# Designing a minibinder for a Chlorobiaceae glycoside hydrolase

The target is a glycoside hydrolase family 19 catalytic domain-containing protein from Chlorobiaceae.

Target sequence: MDINKYRFFVIVQKNIAEKTLDQKQKDGFKYLLAKIEGLDLDKRWAAYIIATVWHDTLCAMQPISEKGSLRHFNNYENCNGNIFLGDGFLYRGRGYVPLVWKDNYQKFGRLLGIDLLGDPEVVLNPEIAWKILIAGMTGGLFTGDNLLKYFNDVNTDWIEARKIINNSDDGEQIAEHAIKFYEAL

Starting binder sequence: MDRVSELAYLVFKKVRKTGRPKLSLDELLALIYEVFEETGETDPDIQRELIRQAEDFIEAYLAQ

Predicted starting complex, target first:
């Protein structure tokens, strides 16, 4: 895939952001576009990856860390491997999609050969955040569902593709953005 | 990360290293004071806010 970045940013700023992107947002898009070009992905896959990052990073297009008081992260205690006091805070959402839960930090740490349990902040490194994102979305490592299930020779399913990430109500909103990103690519 | 979150991160890494999944408030405060000493954090507003958040966290945790 060969992407006209000038045209891409004109369209994105007009039709998706509806304002001028800041430099960090532009840098984030450039980074992800370069990674996607290097893999020669299906255009629908590229668009859905970009739309997922746009939505899940709250438009930052950079790896983010979930914000909140310690009390807020009490809601994550005793779930999904978070059995030590404070694990909800330690293994809070980080990265592009964000990666949440001690079990997931362990799973992706084993996959990548990196001690993510001992140093969860490493997920904020863009190369690590990218490896988690692409493994989760192409390999089905987030939910069991992958991009091939929803975008192949038979199907183009912008709405149900949210099941690659989770079962939230955001599927229609992300699909609208993904179609616009598809047109910009 | 703000300074309180940086210190909290260090505190809960210490909790993980204890090998004990549950701590009392007094045990958590002891780890908090270790972190203050190790990092050289002396600002009373920062110290009080971390302690306040830890107290609030433990109260909510025990209510579960």
């Amino acid at each position: 895939m060969d992407i006209n970045k000038y045209r891409f940013f004109v369209i994105v700023q007009k039709n998706i952001a509806e304002k001028t992107l800041d430099q960090k947002q532009k840098d984030g898009f450039k980074y992800l576009l370069a990674k996607i070009e290097g893999l020669d992905l299906d255009k629908r896959w590229a668009a859905y990856i970009i739309a997922t990052v746009w939505h899940d990073t709250l438009c930052a297009m950079q790896p983010i860390s979930e914000k909140g008081s310690l009390r807020h992260f009490n809601n994550y205690e005793n779930c999904n491997g978070n059995i030590f006091l404070g694990d909800g805070f330690l293994y809070r959402g980080r990265g592009y999609v964000p990666l949440v839960w001690k079990d997931n930090y362990q799973k992706f740490g084993r996959l990548l050969g990196i001690d993510l349990l001992g140093d969860p902040e490493v997920v904020l490194n863009p190369e690590i955040a990218w490896k988690i994102l692409i493994a989760g979305m192409t390999g089905g490592l987030f939910t069991g569902d992958n991009l091939l299930k929803y975008f192949n020779d038979v199907n183009t399913d912008w709405i149900e593709a949210r099941k690659i990430i989770n079962n939230s109500d955001d599927g229609e909103q992300i699909a609208e953005h993904a179609i616009k990103f598809y047109e910009a690519l | 990360m703000d300074r309180v979150s940086e210190l909290a991160y260090l505190v809960f890494k210490k909790v993980r290293k204890t090998g004990r999944p549950k701590l009392s408030l007094d045990e958590l405060l002891a780890l908090i004071y270790e972190v203050f000493e190790e990092t050289g954090e002396t600002d009373p507003d920062i110290q009080r806010e971390l302690i306040r958040q830890a107290e609030d966290f433990i109260e909510a945790y025990l209510a579960q």

The structures here are computed rather than measured, so every effect on binding is a prediction.

## Round 1: leucine 23 to methionine

Binder Leu23, in a loop, only grazes the target's Leu85. What happens when it becomes methionine?

The mutant ranks about the same, and the starting design remains the running best. Met23 also just grazes Leu85, so this peripheral spot seems to accept either hydrophobic side chain.

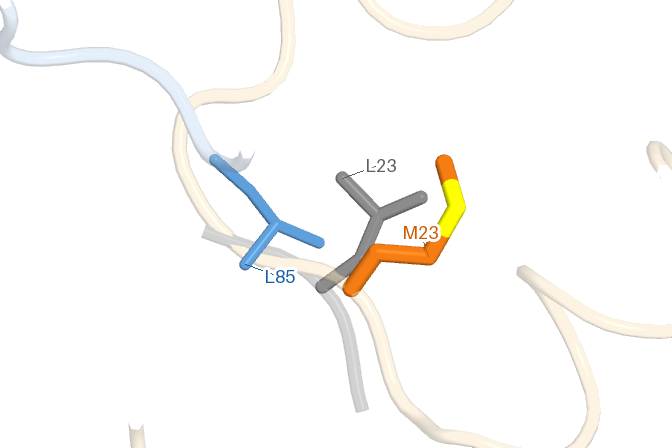
Leucine 23 to methionine beside Leu85, with the old side chain in gray, the new one in orange and target residues in blue. These views use one predicted model apiece and draw its polar contacts as dashes; the text counts only contacts that most of the models share.

## Round 2: phenylalanine 12 to tyrosine

On the binder's first helix, Phe12 nestles against target Leu70, Leu85, Gly86 and Leu90. How does tyrosine fare there?

It underperforms badly in silico and is dropped. The model cannot place this binder reliably, so there are no contacts to read. Tyrosine's added hydroxyl may find neither room nor a partner on this nonpolar patch.

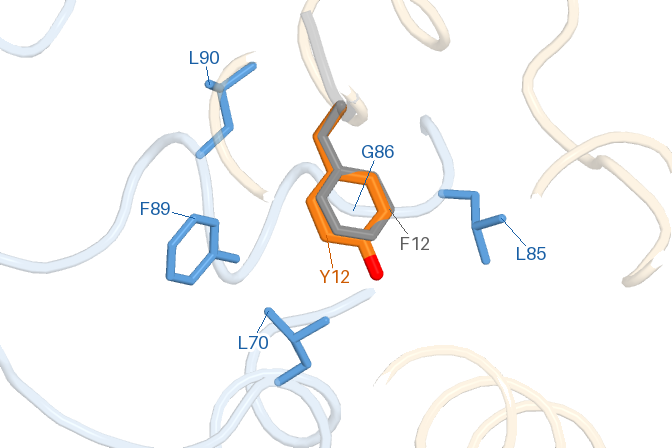
Phenylalanine 12 to tyrosine, with target Leu70, Leu85, Gly86, Phe89 and Leu90.

## Round 3: phenylalanine 12 to histidine

What if histidine takes Phe12's place among the same target leucines?

This mutation is predicted to impair binding severely and is discarded. Again the binder's placement is uncertain. Histidine is smaller and more polar, and taken together with tyrosine it suggests that an aromatic ring alone is not enough.

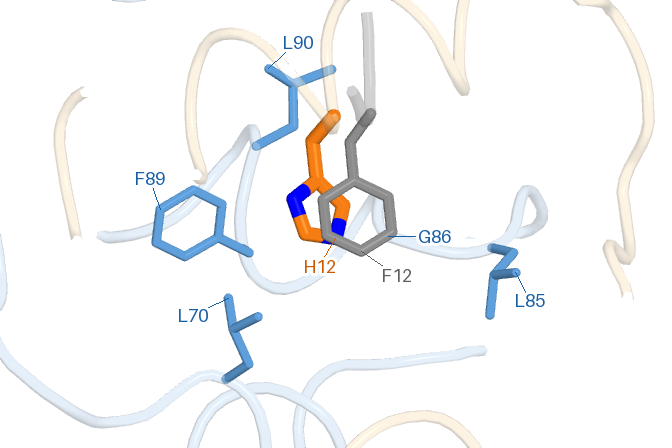
Phenylalanine 12 to histidine, with target Leu70, Leu85, Gly86, Phe89 and Leu90.

## Round 4: serine 5 to aspartate

Binder Ser5, early in the first helix, brushes the target's Phe89. What does aspartate do here?

It leaves predicted binding essentially unchanged, so serine stays. Asp5 rests more fully against Phe89, and binder Arg16 picks up target Phe84. A carboxylate probably has little to gain from a nonpolar ring.

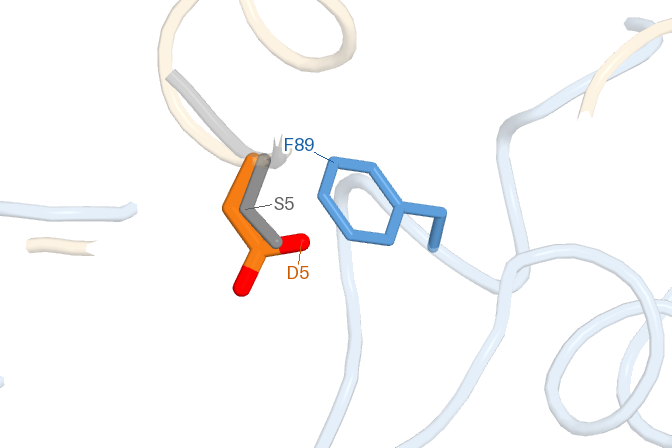
Serine 5 to aspartate, next to target Phe89.

## Round 5: tyrosine 61 to threonine

Tyr61, on the binder's third helix, lies against target Asn74, Glu77 and Leu85. How does threonine compare?

It outperforms tyrosine in silico, and this design becomes the running best. Thr61 hydrogen-bonds to Asn74, while binder Phe57 gains contact with target Gly86 and binder Ala60 with Asn74. The smaller side chain may let the helix settle closer.

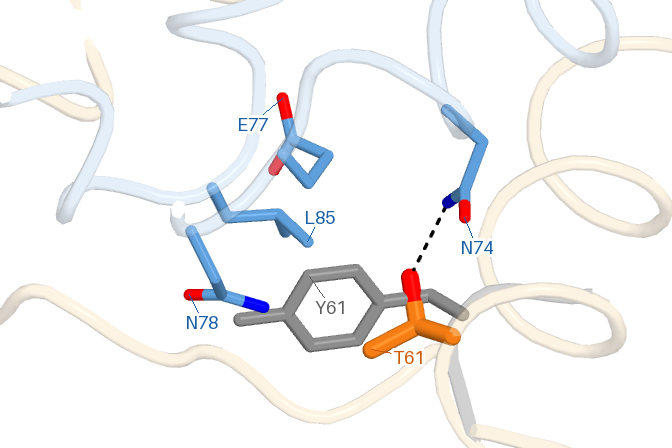
Tyrosine 61 to threonine, with target Asn74, Glu77, Asn78 and Leu85.

## Round 6: arginine 16 to methionine

Binder Arg16, on the first helix, touches target Leu90 and Tyr91 and hydrogen-bonds to Tyr91 and the Leu117 backbone, close to the like-charged Lys102. What comes of substituting methionine?

The result is expected to be a much weaker binder and is set aside. Met16 only skims Leu90, Tyr91 and Leu117, and binder Lys22 loses its hydrogen bonds to target Asn78 and Ile83. Position 16 likely needs a hydrogen-bonding tip, which methionine lacks.

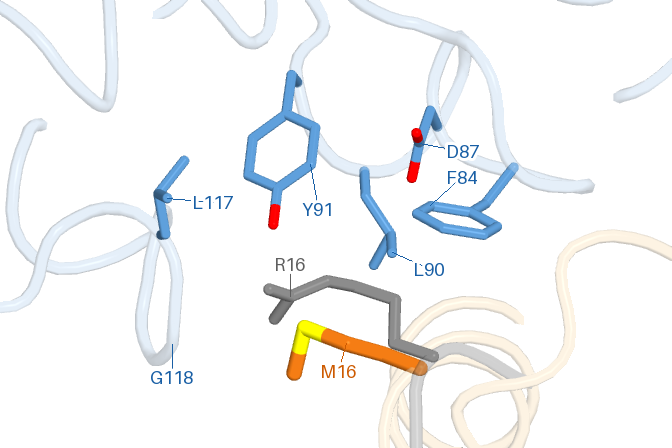
Arginine 16 to methionine, with target residues including Leu90, Tyr91 and Leu117.

## Round 7: glutamine 53 to asparagine

From the binder's third helix, Gln53 touches target Ser69 and Leu70 and hydrogen-bonds to the Leu70 backbone. What is the effect of asparagine?

The design ranks worse, so glutamine stays. Asn53 still touches Leu70 but loses the hydrogen bond, probably because its amide has a shorter reach. Other contacts shift in both directions, and binder Phe12 slips off Leu70.

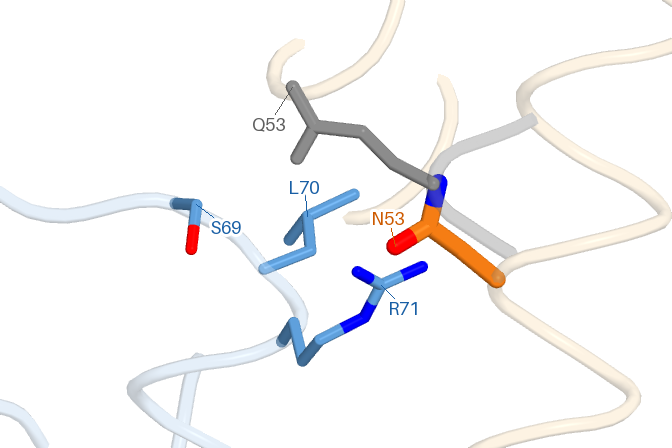
Glutamine 53 to asparagine, with target Ser69, Leu70 and Arg71.

## Round 8: phenylalanine 57 to serine

Binder Phe57, also on the third helix, spans target Leu70, Asn74, Glu77, Leu85 and Gly86, with a backbone hydrogen bond to Asn74. How does the design respond to serine?

It falls far behind the running best in silico and is abandoned. Ser57 retains only the Leu70 contact, and binder Gln64 loses its hydrogen bond to Asn74. Removing the ring likely leaves a gap in the heart of the interface.

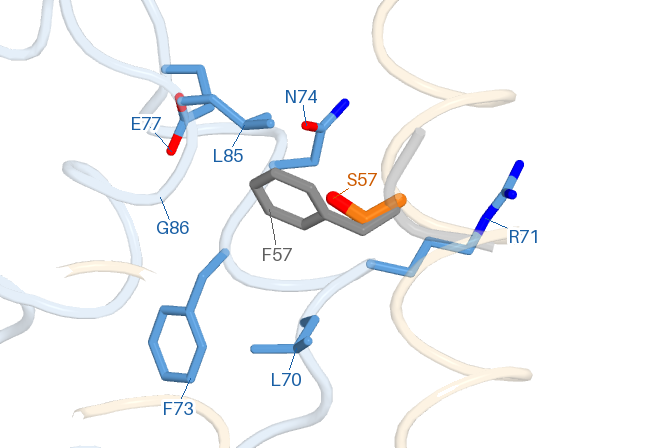
Phenylalanine 57 to serine, with target residues including Leu70, Asn74, Glu77 and Leu85.

## Round 9: aspartate 56 to asparagine

Neighboring binder residue Asp56 leans on the target's Arg71 and forms a salt bridge with it. What happens with asparagine?

The mutation is predicted to impair binding and is not kept. Asn56 makes only faint contact with Arg71. The side chains are similar in size, so the lost negative charge is the likely cause.

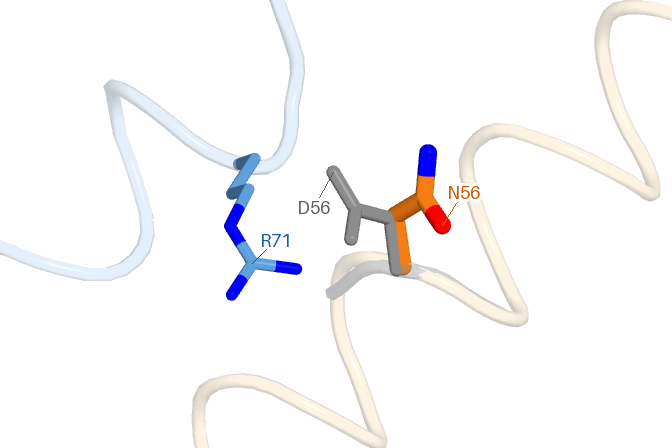
Aspartate 56 to asparagine, beside target Arg71.

## Round 10: glutamine 64 to methionine

The binder's C-terminal residue, Gln64, hydrogen-bonds to target Asn74. How does methionine do in its place?

It underperforms in silico, and glutamine is retained. Met64 finds no lasting contact with the target, suggesting that the polar amide helps tether the end of the chain.

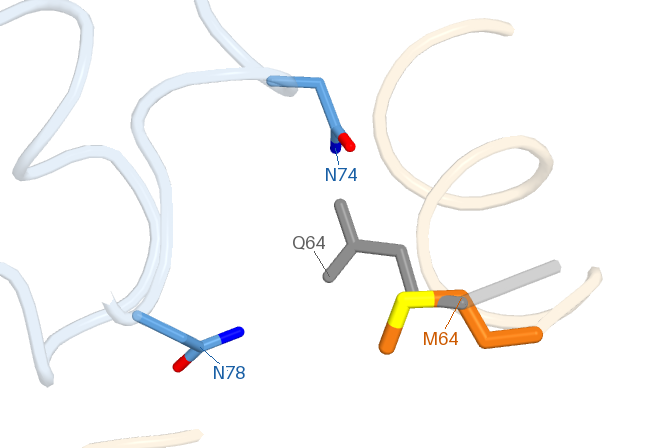
Glutamine 64 to methionine, with target Asn74 and Asn78.

## Round 11: alanine 8 to glycine

Ala8, on the binder's first helix, tucks against target Leu70 and Phe89. What follows from changing it to glycine?

A weaker binder is expected, so alanine remains. Gly8 just brushes Phe89, and the salt bridge from binder Asp56 to target Arg71 disappears, as does Lys22's bond to the target's Ile83 backbone. Glycine removes a packing methyl and may also loosen the helix.

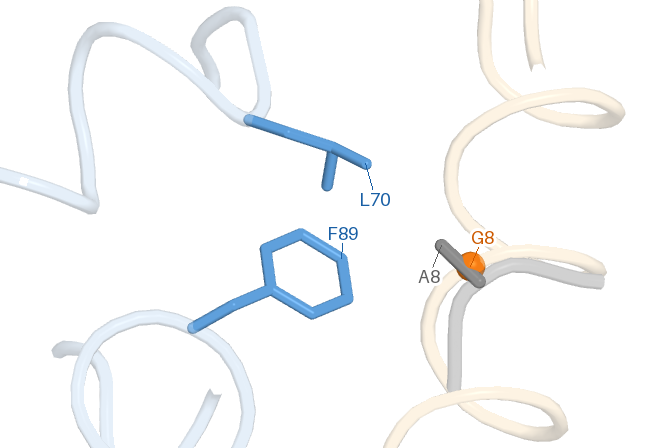
Alanine 8 to glycine, with target Leu70 and Phe89.

## Round 12: phenylalanine 12 to methionine

In the running best, binder Phe12 contacts target Leu70, Leu85, Gly86, Phe89 and Leu90. How does methionine fare on this patch?

It ranks far worse and is dropped. Met12 keeps Leu70, Phe89 and Leu90 but misses Leu85 and Gly86. Binder Val15 also leaves Leu85, and Lys22 loses its hydrogen bonds to the target. Alongside tyrosine and histidine, this suggests the site needs both phenylalanine's flat shape and its nonpolar character.

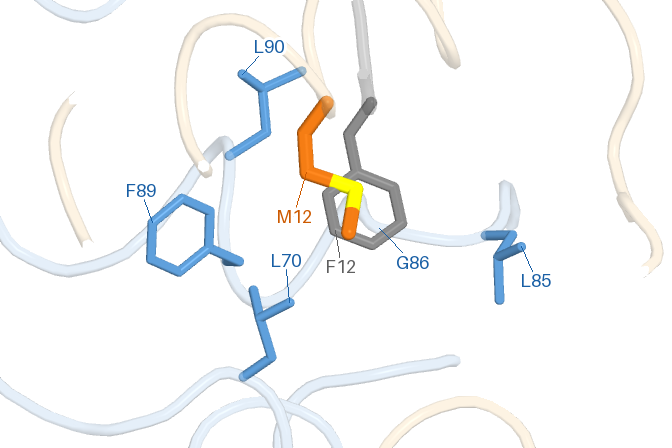
Phenylalanine 12 to methionine, with target Leu70, Leu85, Gly86, Phe89 and Leu90.

## Round 13: leucine 28 to methionine

Leu28, on the binder's second helix, rests against target Leu85. What does methionine change?

The mutant underperforms the running best in silico and is not carried forward. Met28 has only a glancing contact with Leu85, binder Phe12 loses touch with that residue, and Lys22's hydrogen bonds to the target go too. Branched leucine may help shape the pocket that receives Leu85.

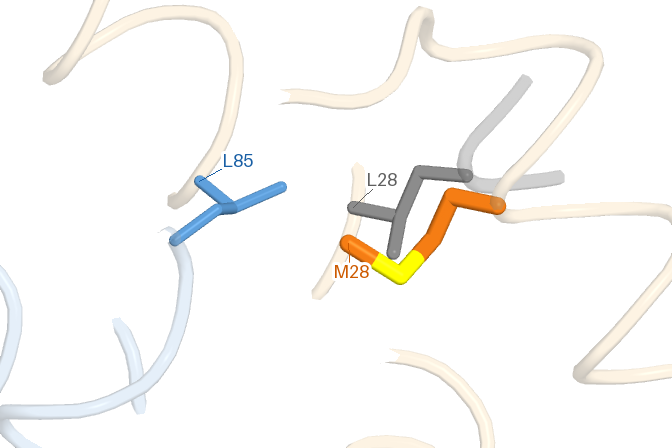
Leucine 28 to methionine, beside target Leu85.

## Round 14: tyrosine 9 to alanine

Binder Tyr9, on the first helix, lies against target Leu90, Pro120 and Glu121 and hydrogen-bonds to Asp119. What happens when it becomes alanine?

The mutation is predicted to improve binding and joins Thr61 in the new running best. Ala9 merely skims Phe89, Leu90 and Glu121, and binder Lys13 and Lys22 lose bonds to the target backbone. Meanwhile, target Arg71 gains a backbone hydrogen bond with binder Asp56 and a salt bridge with Glu59. The contacts near position 9 do not explain the gain, though losing the bulky ring may let the binder reseat toward Arg71.

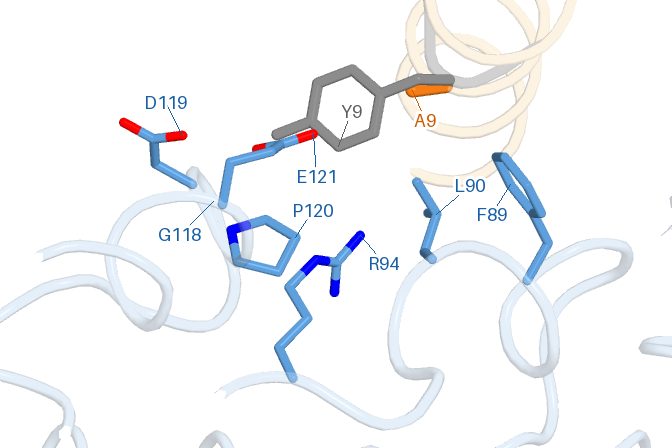
Tyrosine 9 to alanine, with target residues including Phe89, Leu90, Asp119, Pro120 and Glu121.

## Round 15: arginine 16 to glutamine

Binder Arg16 now touches target Phe84, Leu90 and Tyr91 and hydrogen-bonds to Tyr91, still near Lys102. How does glutamine compare?

This design is expected to be a stronger binder and becomes the running best. Gln16 keeps the Leu90 contact and the Tyr91 hydrogen bond, and adds a bond to Asp87. Methionine also removed the positive charge near Lys102, so the gain likely depends on staying polar while shedding that repulsion.

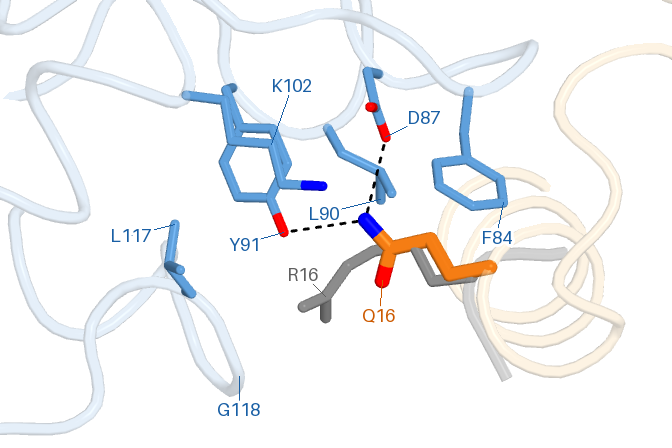
Arginine 16 to glutamine, with target residues including Asp87, Leu90, Tyr91 and Lys102.

## Round 16: leucine 28 to arginine

Binder Leu28 still sits against target Leu85. What does arginine do there?

It ranks far worse and is discarded. No dependable bound arrangement emerges. Like methionine, arginine lacks leucine's compact shape, and it probably also forces a charge into a hydrophobic pocket.

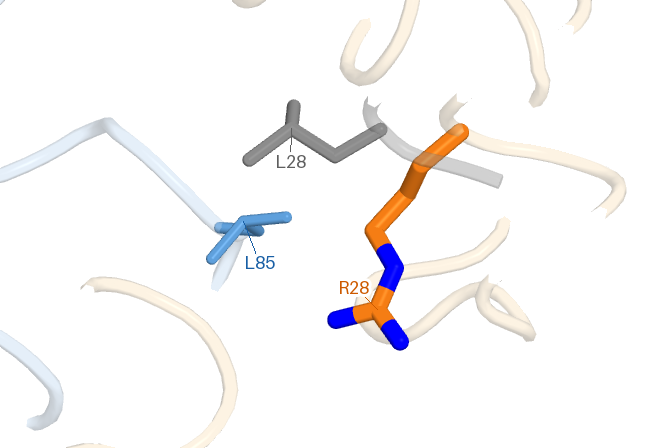
Leucine 28 to arginine, beside target Leu85.

## What does this target want from a binder?

The best design overall comes from round 15 and combines tyrosine 61 to threonine, tyrosine 9 to alanine and arginine 16 to glutamine. It ranks far better than the start, and its interface is predicted with confidence.

Final binder sequence: MDRVSELAALVFKKVQKTGRPKLSLDELLALIYEVFEETGETDPDIQRELIRQAEDFIEATLAQ

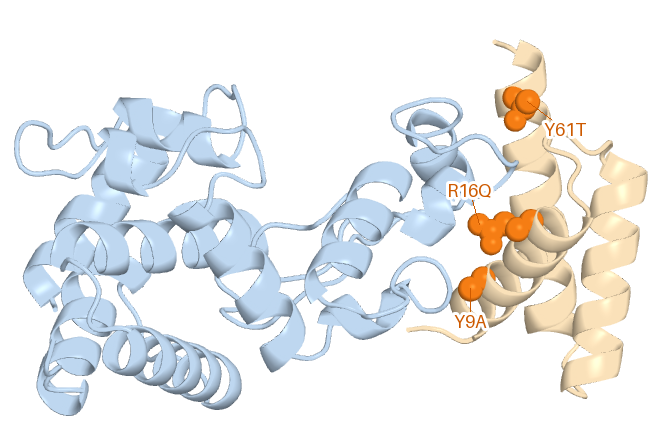
The final complex, with the target in pale blue, the binder in pale orange and the side chains that differ from the start as orange spheres.

The predictions favor a closely fitted hydrophobic center over the target's Leu70, Leu85, Gly86, Phe89 and Leu90. Binder Phe12 and Phe57 carry it, supported by Ala8 and Leu28. Binder Val15 and Ile58 also contact Leu85, and Pro21 pairs with its backbone, though these positions are untested.

Around that center, the predictions favor polar side chains with the right reach. On the binder, these are Gln16 for target Asp87 and Tyr91, Gln53 for the Leu70 backbone, and Thr61 and Gln64 for Asn74. Target Arg71 appears to want nearby negative charge, which Asp56 and Glu59 supply. Smaller residues do better than tyrosine at binder positions 9 and 61, while positions 5 and 23 tolerate the swaps tried.

The predictions argue against polar or flexible replacements at binder positions 12 and 28, trimming side chains at 8, 53 or 57, neutralizing Asp56, and giving up hydrogen bonding at 16 or 64. Positive charge near the target's Lys102 also seems best avoided.